A tyrosine sits amid the largely helical binding site on dimethyladenosine transferase from Paenibacillus popilliae ATCC 14706, with hydrophobic side chains around it and a lysine and an arginine nearby. A 92-residue minibinder was mutated against this site, and each mutant was compared with the template, meaning the best design up to that point. All structures and binding effects here were computed, and however plausible they look, none was measured.

Target sequence: MQTITNREQTQELSTDIHVITAEINAYKQIAGEAILEIGRRLKHVKENELIHGQYGNLLEAIEMDRSQAAKFAAYYTILSSRMYFCASNV

Starting binder: NKKKKERLKRAKKLKKKIEKKYLKKEKEGIVDGKSLKFLDKVFDIIENGEPITSEEAEKYMLIITPILPQILDDDEPELLEELLDLLVENVQ

Predicted starting complex, target first:
Amino acid sequence: MQTITNREQTQELSTDIHVITAEINAYKQIAGEAILEIGRRLKHVKENELIHGQYGNLLEAIEMDRSQAAKFAAYYTILSSRMYFCASNV
Amino acid sequence: NKKKKERLKRAKKLKKKIEKKYLKKEKEGIVDGKSLKFLDKVFDIIENGEPITSEEAEKYMLIITPILPQILDDDEPELLEELLDLLVENVQ
């Protein structure tokens, strides 16, 4: 996900509607990936015994309440298992 | 034939549940009137039994990820699980 910011520094937008459509659809996928990567990291901190005690400080630093954080972590768990299943069993 | 009929019943029931929640949130101004449109393609695939690749399934899962937290309540992960299970059944 570290390349998202670099891609947003393009100078001028296309005037071809088909190009713009493709770009927007690509950013929708990137937005989904970003949400899953947030959930992955929240779950990691919550479940890692070495850093688990810092979970509350993390949530305060990123200005996220516990309900929202639990939702993101749950969506990562649910979606990643289905994506893994598709890749493994097809 | 029995499996296709059963699958269609599951899909329609799920679609009604999600539509009901979306309409409630739209009345409350939480979501705009077009957010459910993202799910139309997914439900078309499920209802018609359209075969898709693993890559296509992953793409659809990623595209719906930003909108589902706005529609689904915190205590209803089962709706997301059921939607994804139905979609995955279409993977070749």

## Pro69Phe

Bearing Pro69Phe, the binder was predicted to bind the target much more strongly. Pro69, in the binder's third helix, had rested against target Tyr75 and made a backbone hydrogen bond to Lys71. Phenylalanine kept both interactions and also packed against target Ile35, Lys71 and Phe72, probably filling a hydrophobic patch that proline was too short to cover. Binder Asp74 and Pro77 also picked up contacts, with target Ser67 and Ala74 respectively. This mutant became the template.

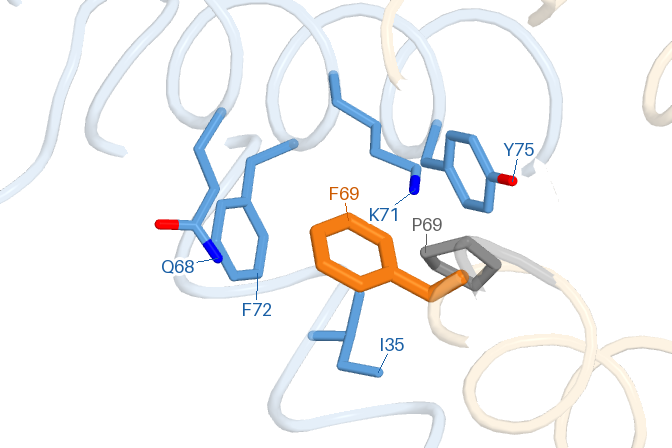
Pro69Phe near target Ile35, Lys71, Phe72 and Tyr75, with the old side chain gray, the new one orange and target residues blue. Dashes in these pictures mark polar contacts in a single prediction; a bond that most other predictions lack is treated as absent in the text.

## Leu68Ile and Phe69Trp

Judged against the template, the Leu68Ile/Phe69Trp mutant had a far looser predicted hold on the target. Binder Leu68 had made a backbone hydrogen bond to target Tyr75, next to the patch covered by Phe69. The mutant could not be placed reliably, so its contacts could not be compared. Tryptophan may have been too bulky, or the β-branched isoleucine may have disturbed the helix.

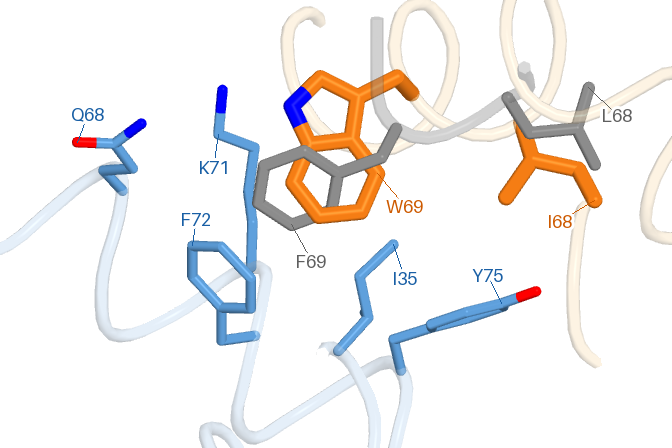
Leu68Ile and Phe69Trp with target Ile35, Lys71, Phe72 and Tyr75.

## Phe69Met and Asp74Glu

Relative to the template, Phe69Met with Asp74Glu seemed in the model to leave complex formation about unaffected. Methionine lost target Ile35 but retained the packing on Lys71, Phe72 and Tyr75 and the backbone hydrogen bond. In the binder's following loop, Glu74 lost the aspartate's hydrogen bond to target Ser67 and salt bridge to Lys71, but also escaped the like charge of Asp65. A flexible hydrophobic chain may substitute for the ring, although the two mutations could have offset each other. The template was kept.

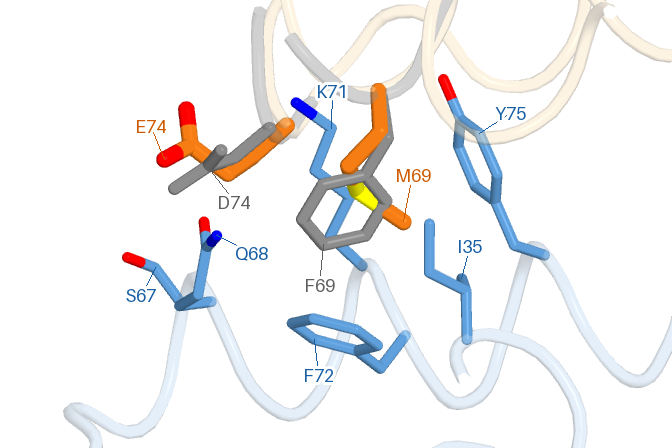
Phe69Met and Asp74Glu with target Ile35, Ser67, Lys71, Phe72 and Tyr75.

## Phe69Leu

Checked in silico, Phe69Leu looked like a large downgrade. Leucine still touched target Ile35, Phe72 and Tyr75, but lost both the packing and the backbone hydrogen bond at Lys71. Farther away, binder Met61 left target Leu79 and Arg82, suggesting a shifted helix. Phenylalanine and methionine both lay against Lys71, so reach and shape probably mattered here as well as hydrophobicity.

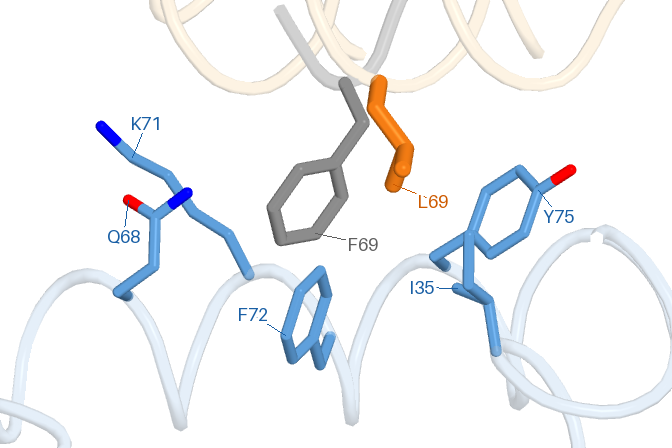
Phe69Leu with target Ile35, Lys71, Phe72 and Tyr75.

## Met61Trp and Leu80Trp

With Met61Trp and Leu80Trp, the binder was expected to bind much less strongly. Met61, in the third helix, had touched target Leu79 and Arg82, and tryptophan kept only Leu79. Leu80, in the fourth helix, had touched target Tyr75, Ile78 and Leu79, and its replacement lost Leu79. The large rigid rings may have held the helices off this surface, but neither could be blamed individually.

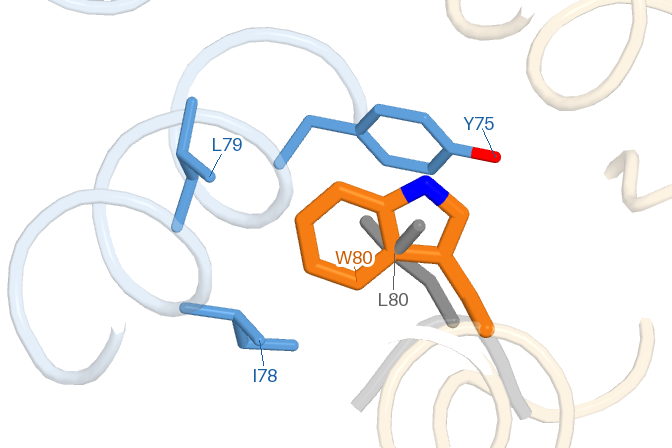
Leu80Trp with target Tyr75, Ile78 and Leu79.

## Glu81Phe

The computed hold of the Glu81Phe mutant was looser than the template's. Glu81, in the binder's fourth helix, had lain against target Ile78 and Arg82 and formed a salt bridge with the arginine. Phenylalanine touched the same residues without the bridge. These contacts did not establish the cause, though a bulky aromatic ring may have been a poor fit there.

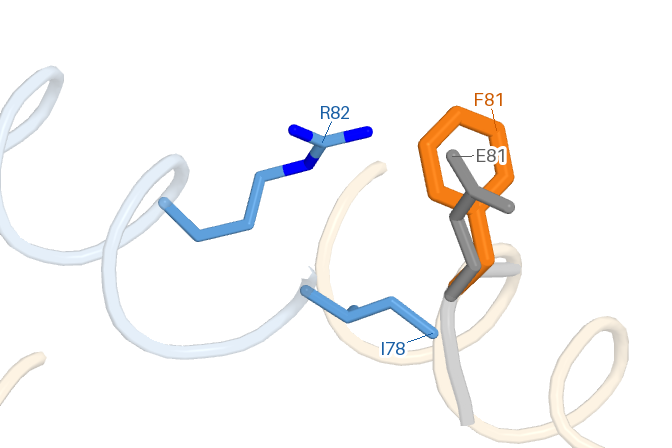
Glu81Phe with target Ile78 and Arg82.

## Leu80Ala

Leu80Ala was predicted to strongly disfavor complex formation. The binder's leucine had nestled against target Tyr75, Ile78 and Leu79, and with alanine no dependable binding position emerged. A methyl group was probably too small to cover that hydrophobic surface. As a single mutation, this pointed to Leu80 as an anchor, whether through direct packing or through support of the binder's fold.

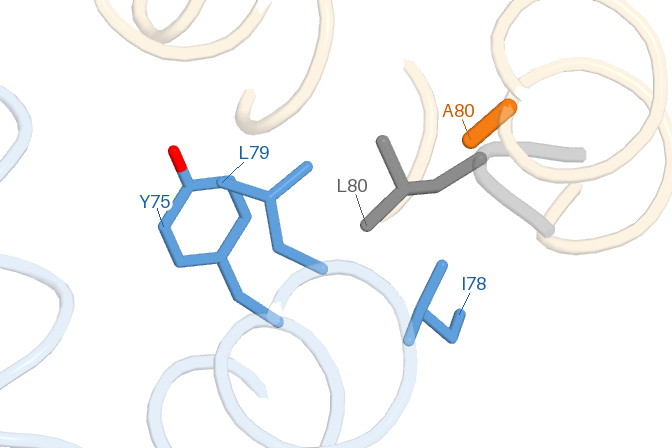
Leu80Ala with target Tyr75, Ile78 and Leu79.

## Lys34Ile and Glu58Met

On computational checking, Lys34Ile with Glu58Met looked like an upgrade. Position 34, in the binder's second helix, had no persistent contact with the target before or after. In the third helix, Glu58 had touched only target Met83, whereas methionine also reached Cys86 and Ala87. An uncharged, flexible side chain plausibly suited these nonpolar neighbors better than a carboxylate, although an indirect contribution from Ile34 could not be excluded. Both mutations were carried into the new template.

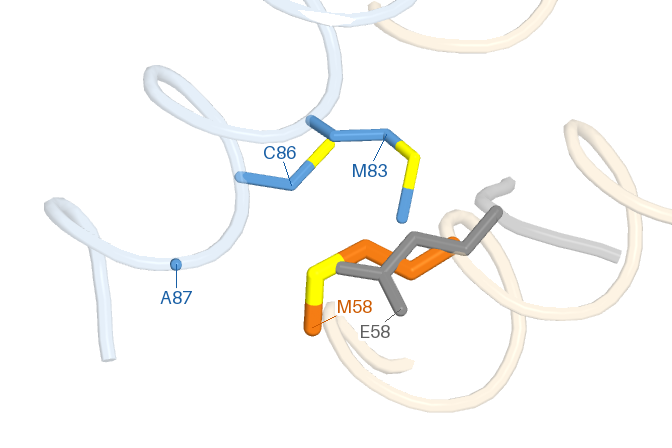
Glu58Met with target Met83, Cys86 and Ala87.

## Leu62Ile and Leu84Val

Carrying Leu62Ile and Leu84Val, the binder bound less strongly in the prediction. At binder position 62, isoleucine kept target Gln29 and Glu33 but exchanged Met83 for Gly32. In the fourth helix, Val84 added target Ile78 and Arg82 to the leucine's contact with Leu79. Meanwhile binder Ser54 and Met58 both lost target Cys86. The two β-branched residues may have altered how the helices sat, loosening that end of the interface.

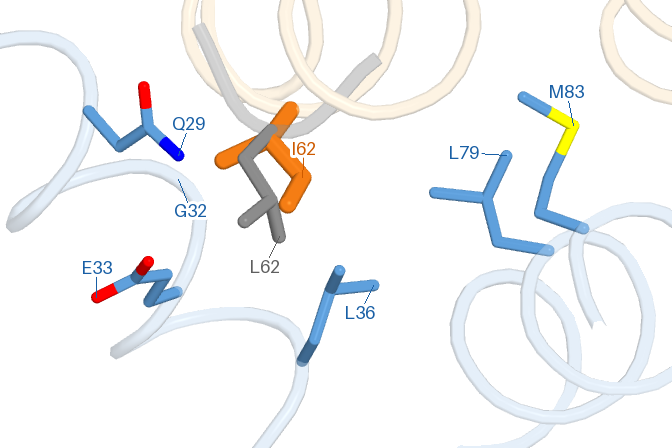
Leu62Ile with target Gln29, Gly32, Glu33 and Met83.

## Glu81Ala

Against the template, the Glu81Ala mutant's modelled hold was neither clearly firmer nor looser. Alanine retained target Ile78 but gave up all contact with Arg82, including the salt bridge. That ion pair therefore appeared dispensable, and its loss was unlikely to explain the earlier Glu81Phe result. The template kept its glutamate.

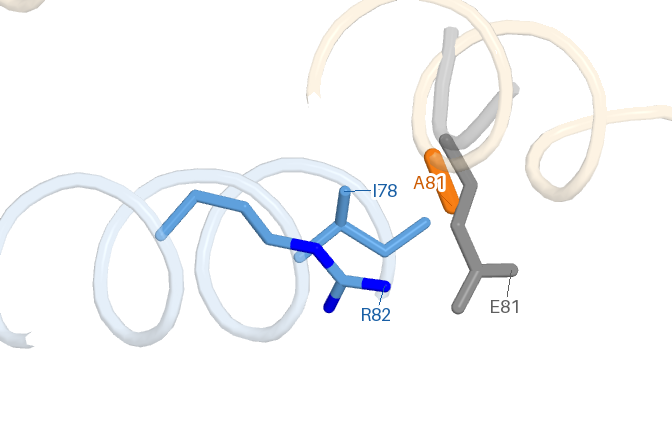
Glu81Ala with target Ile78 and Arg82.

## Lys59Ser and Asp74Ser

Lys59Ser with Asp74Ser appeared to leave predicted complex formation essentially unchanged. In the binder's third helix, Ser59 replaced the lysine's packing on target Gln29 with a hydrogen bond. Ser74 still touched target Ser67 and Lys71, but shed the hydrogen bond, the salt bridge and the unfavorable proximity to Asp65. As with Asp74Glu, lost attraction and relieved repulsion may have roughly cancelled. Neither mutation was retained.

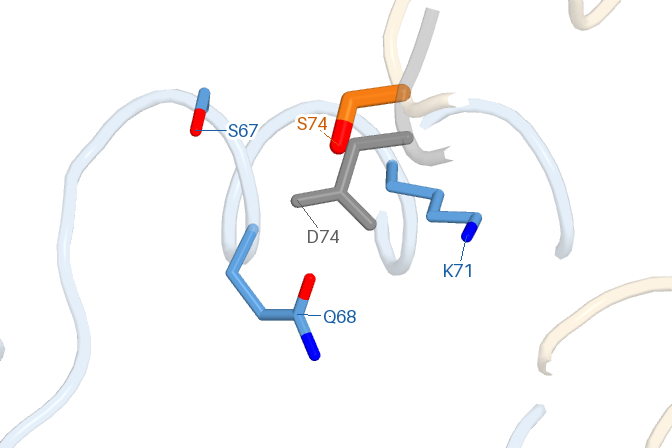
Asp74Ser with target Ser67, Gln68 and Lys71.

## Glu81Lys

In silico, Glu81Lys looked like a wash. The binder's lysine lay against target Ile78 and Arg82, putting a positive charge beside the arginine in place of the salt bridge. Tolerance of this reversal reinforced the inference that charge mattered little at position 81, perhaps because water screened it. The template was unchanged.

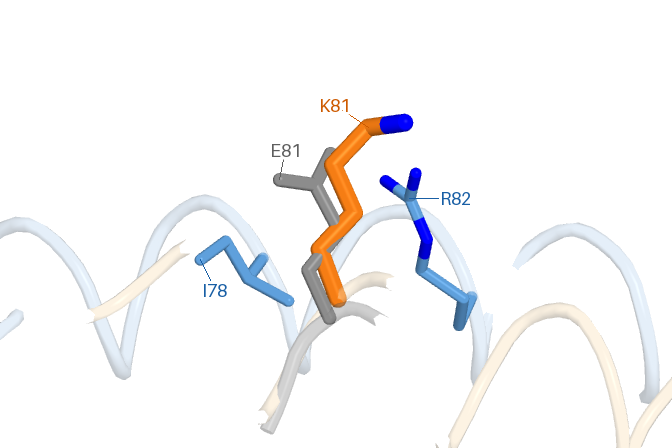
Glu81Lys with target Ile78 and Arg82.

## Ser54His and Met61Asp

With Ser54His and Met61Asp, the binder was computed to bind far less strongly. His54, in the third helix, still touched target Cys86 but lacked the serine's hydrogen bond to its backbone. Met61 had spanned target Leu79, Arg82 and Met83, whereas aspartate only grazed Leu79. A short, charged side chain was probably ill suited to this mostly hydrophobic surface, though the missing hydrogen bond may also have contributed.

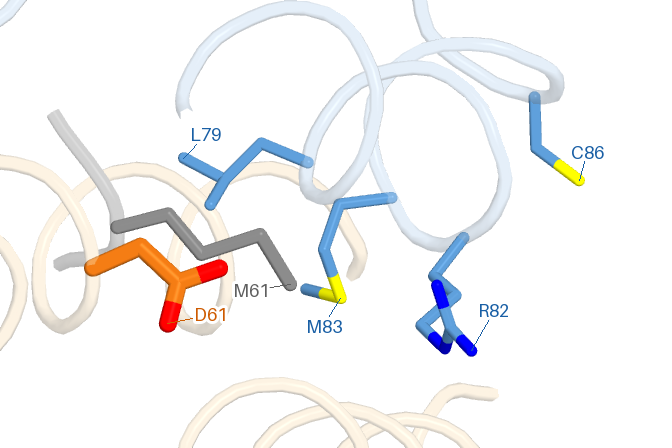
Met61Asp with target Leu79, Arg82, Met83 and Cys86.

## Leu68Thr and Leu84Trp

The Leu68Thr/Leu84Trp mutant had a looser predicted hold than the template. Binder Thr68 kept the backbone hydrogen bond to target Tyr75 and added another, while Trp84 extended from target Leu79 to Ile78 and Arg82. Elsewhere, binder Thr65 moved from target Leu79 to Tyr75, and Pro77 lost Ala74. The added contacts may have come at the expense of the overall fit, but they offered no clear explanation for the decline.

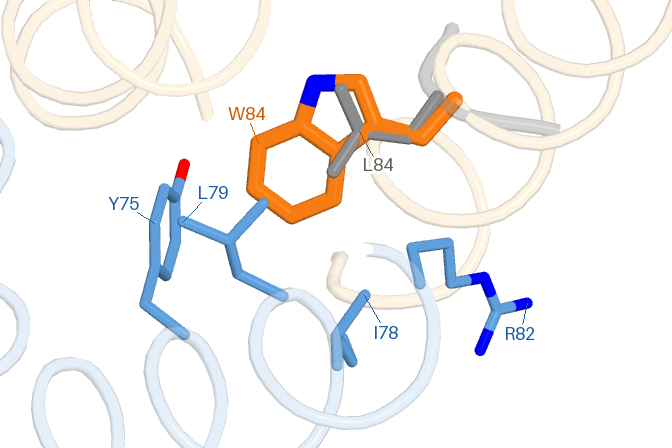
Leu84Trp with target Tyr75, Ile78, Leu79 and Arg82.

## Ser54Asn and Leu84Ile

Relative to the template, Ser54Asn with Leu84Ile seemed in the model to disfavor complex formation sharply. Binder Asn54 hydrogen-bonded to the backbone of target Tyr84 instead of Cys86, and Ile84 touched target Tyr75, Ile78 and Arg82 as well as Leu79. Binder Met58 left Cys86 for Leu79 and Phe85, and Met61 lost Arg82. This end of the interface had apparently rearranged, and either mutation could have been responsible.

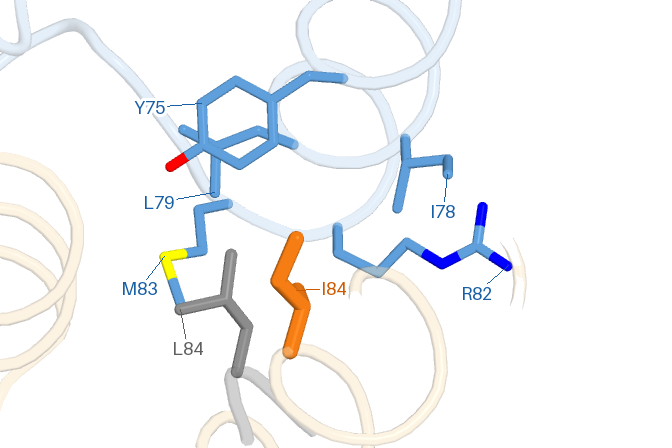
Leu84Ile with target Tyr75, Ile78, Leu79, Arg82 and Met83.

## Met61Leu

Evaluated computationally, Met61Leu looked like a downgrade. Leucine kept target Arg82 and Met83 but no longer reached Leu79, and binder Met58 also lost Met83. Methionine's long, unbranched chain probably adapted best to this surface, consistent with the poorer predictions for the mutants containing tryptophan or aspartate here.

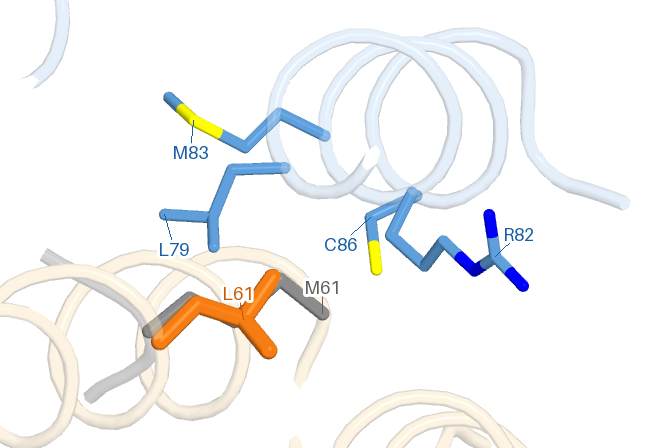
Met61Leu with target Leu79, Arg82, Met83 and Cys86.

## Final design and target preferences

The best design combined Lys34Ile, Glu58Met and Pro69Phe. It was predicted to bind far better than the starting binder, and its interface was modelled with confidence.

Final binder: NKKKKERLKRAKKLKKKIEKKYLKKEKEGIVDGISLKFLDKVFDIIENGEPITSEEAMKYMLIITPILFQILDDDEPELLEELLDLLVENVQ

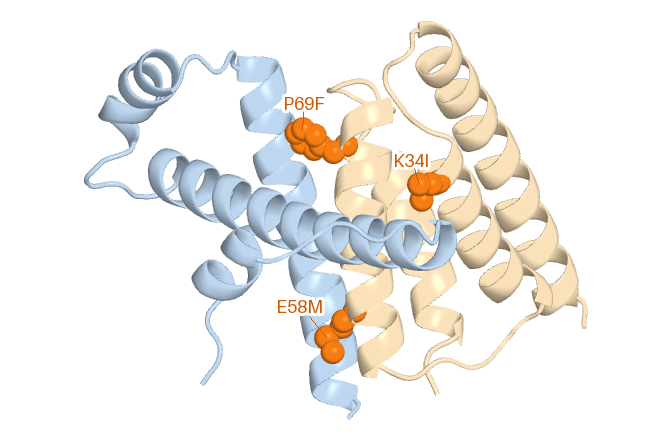
The final complex, with the target pale blue, the binder pale orange and the side chains at the Lys34Ile, Glu58Met and Pro69Phe mutations as orange spheres.

The predictions favored well-fitted hydrophobic side chains on the binder's third and fourth helices. Position 69 did best with phenylalanine against target Ile35, Lys71, Phe72 and Tyr75, with methionine a possible alternative. Leu80 covered target Tyr75 and Ile78, and Met61 spanned Leu79, Arg82 and Met83. Methionine at 58, reaching target Met83, Cys86 and Ala87, was also favored, though it was introduced only together with Ile34.

Paired mutations gave less direct support for keeping binder Ser54, with its hydrogen bond to the backbone of target Cys86, and the leucines at 62, 68 and 84. Positions 59, 74 and 81 appeared more forgiving, and the salt bridges from the last two added little. The predictions argued against proline or leucine at 69, alanine at 80, leucine at 61 and phenylalanine at 81. Every mutant with a new tryptophan also fared worse, as did those with aspartate at 61 or a β-branched residue at 62, 68 or 84, though each carried a second mutation.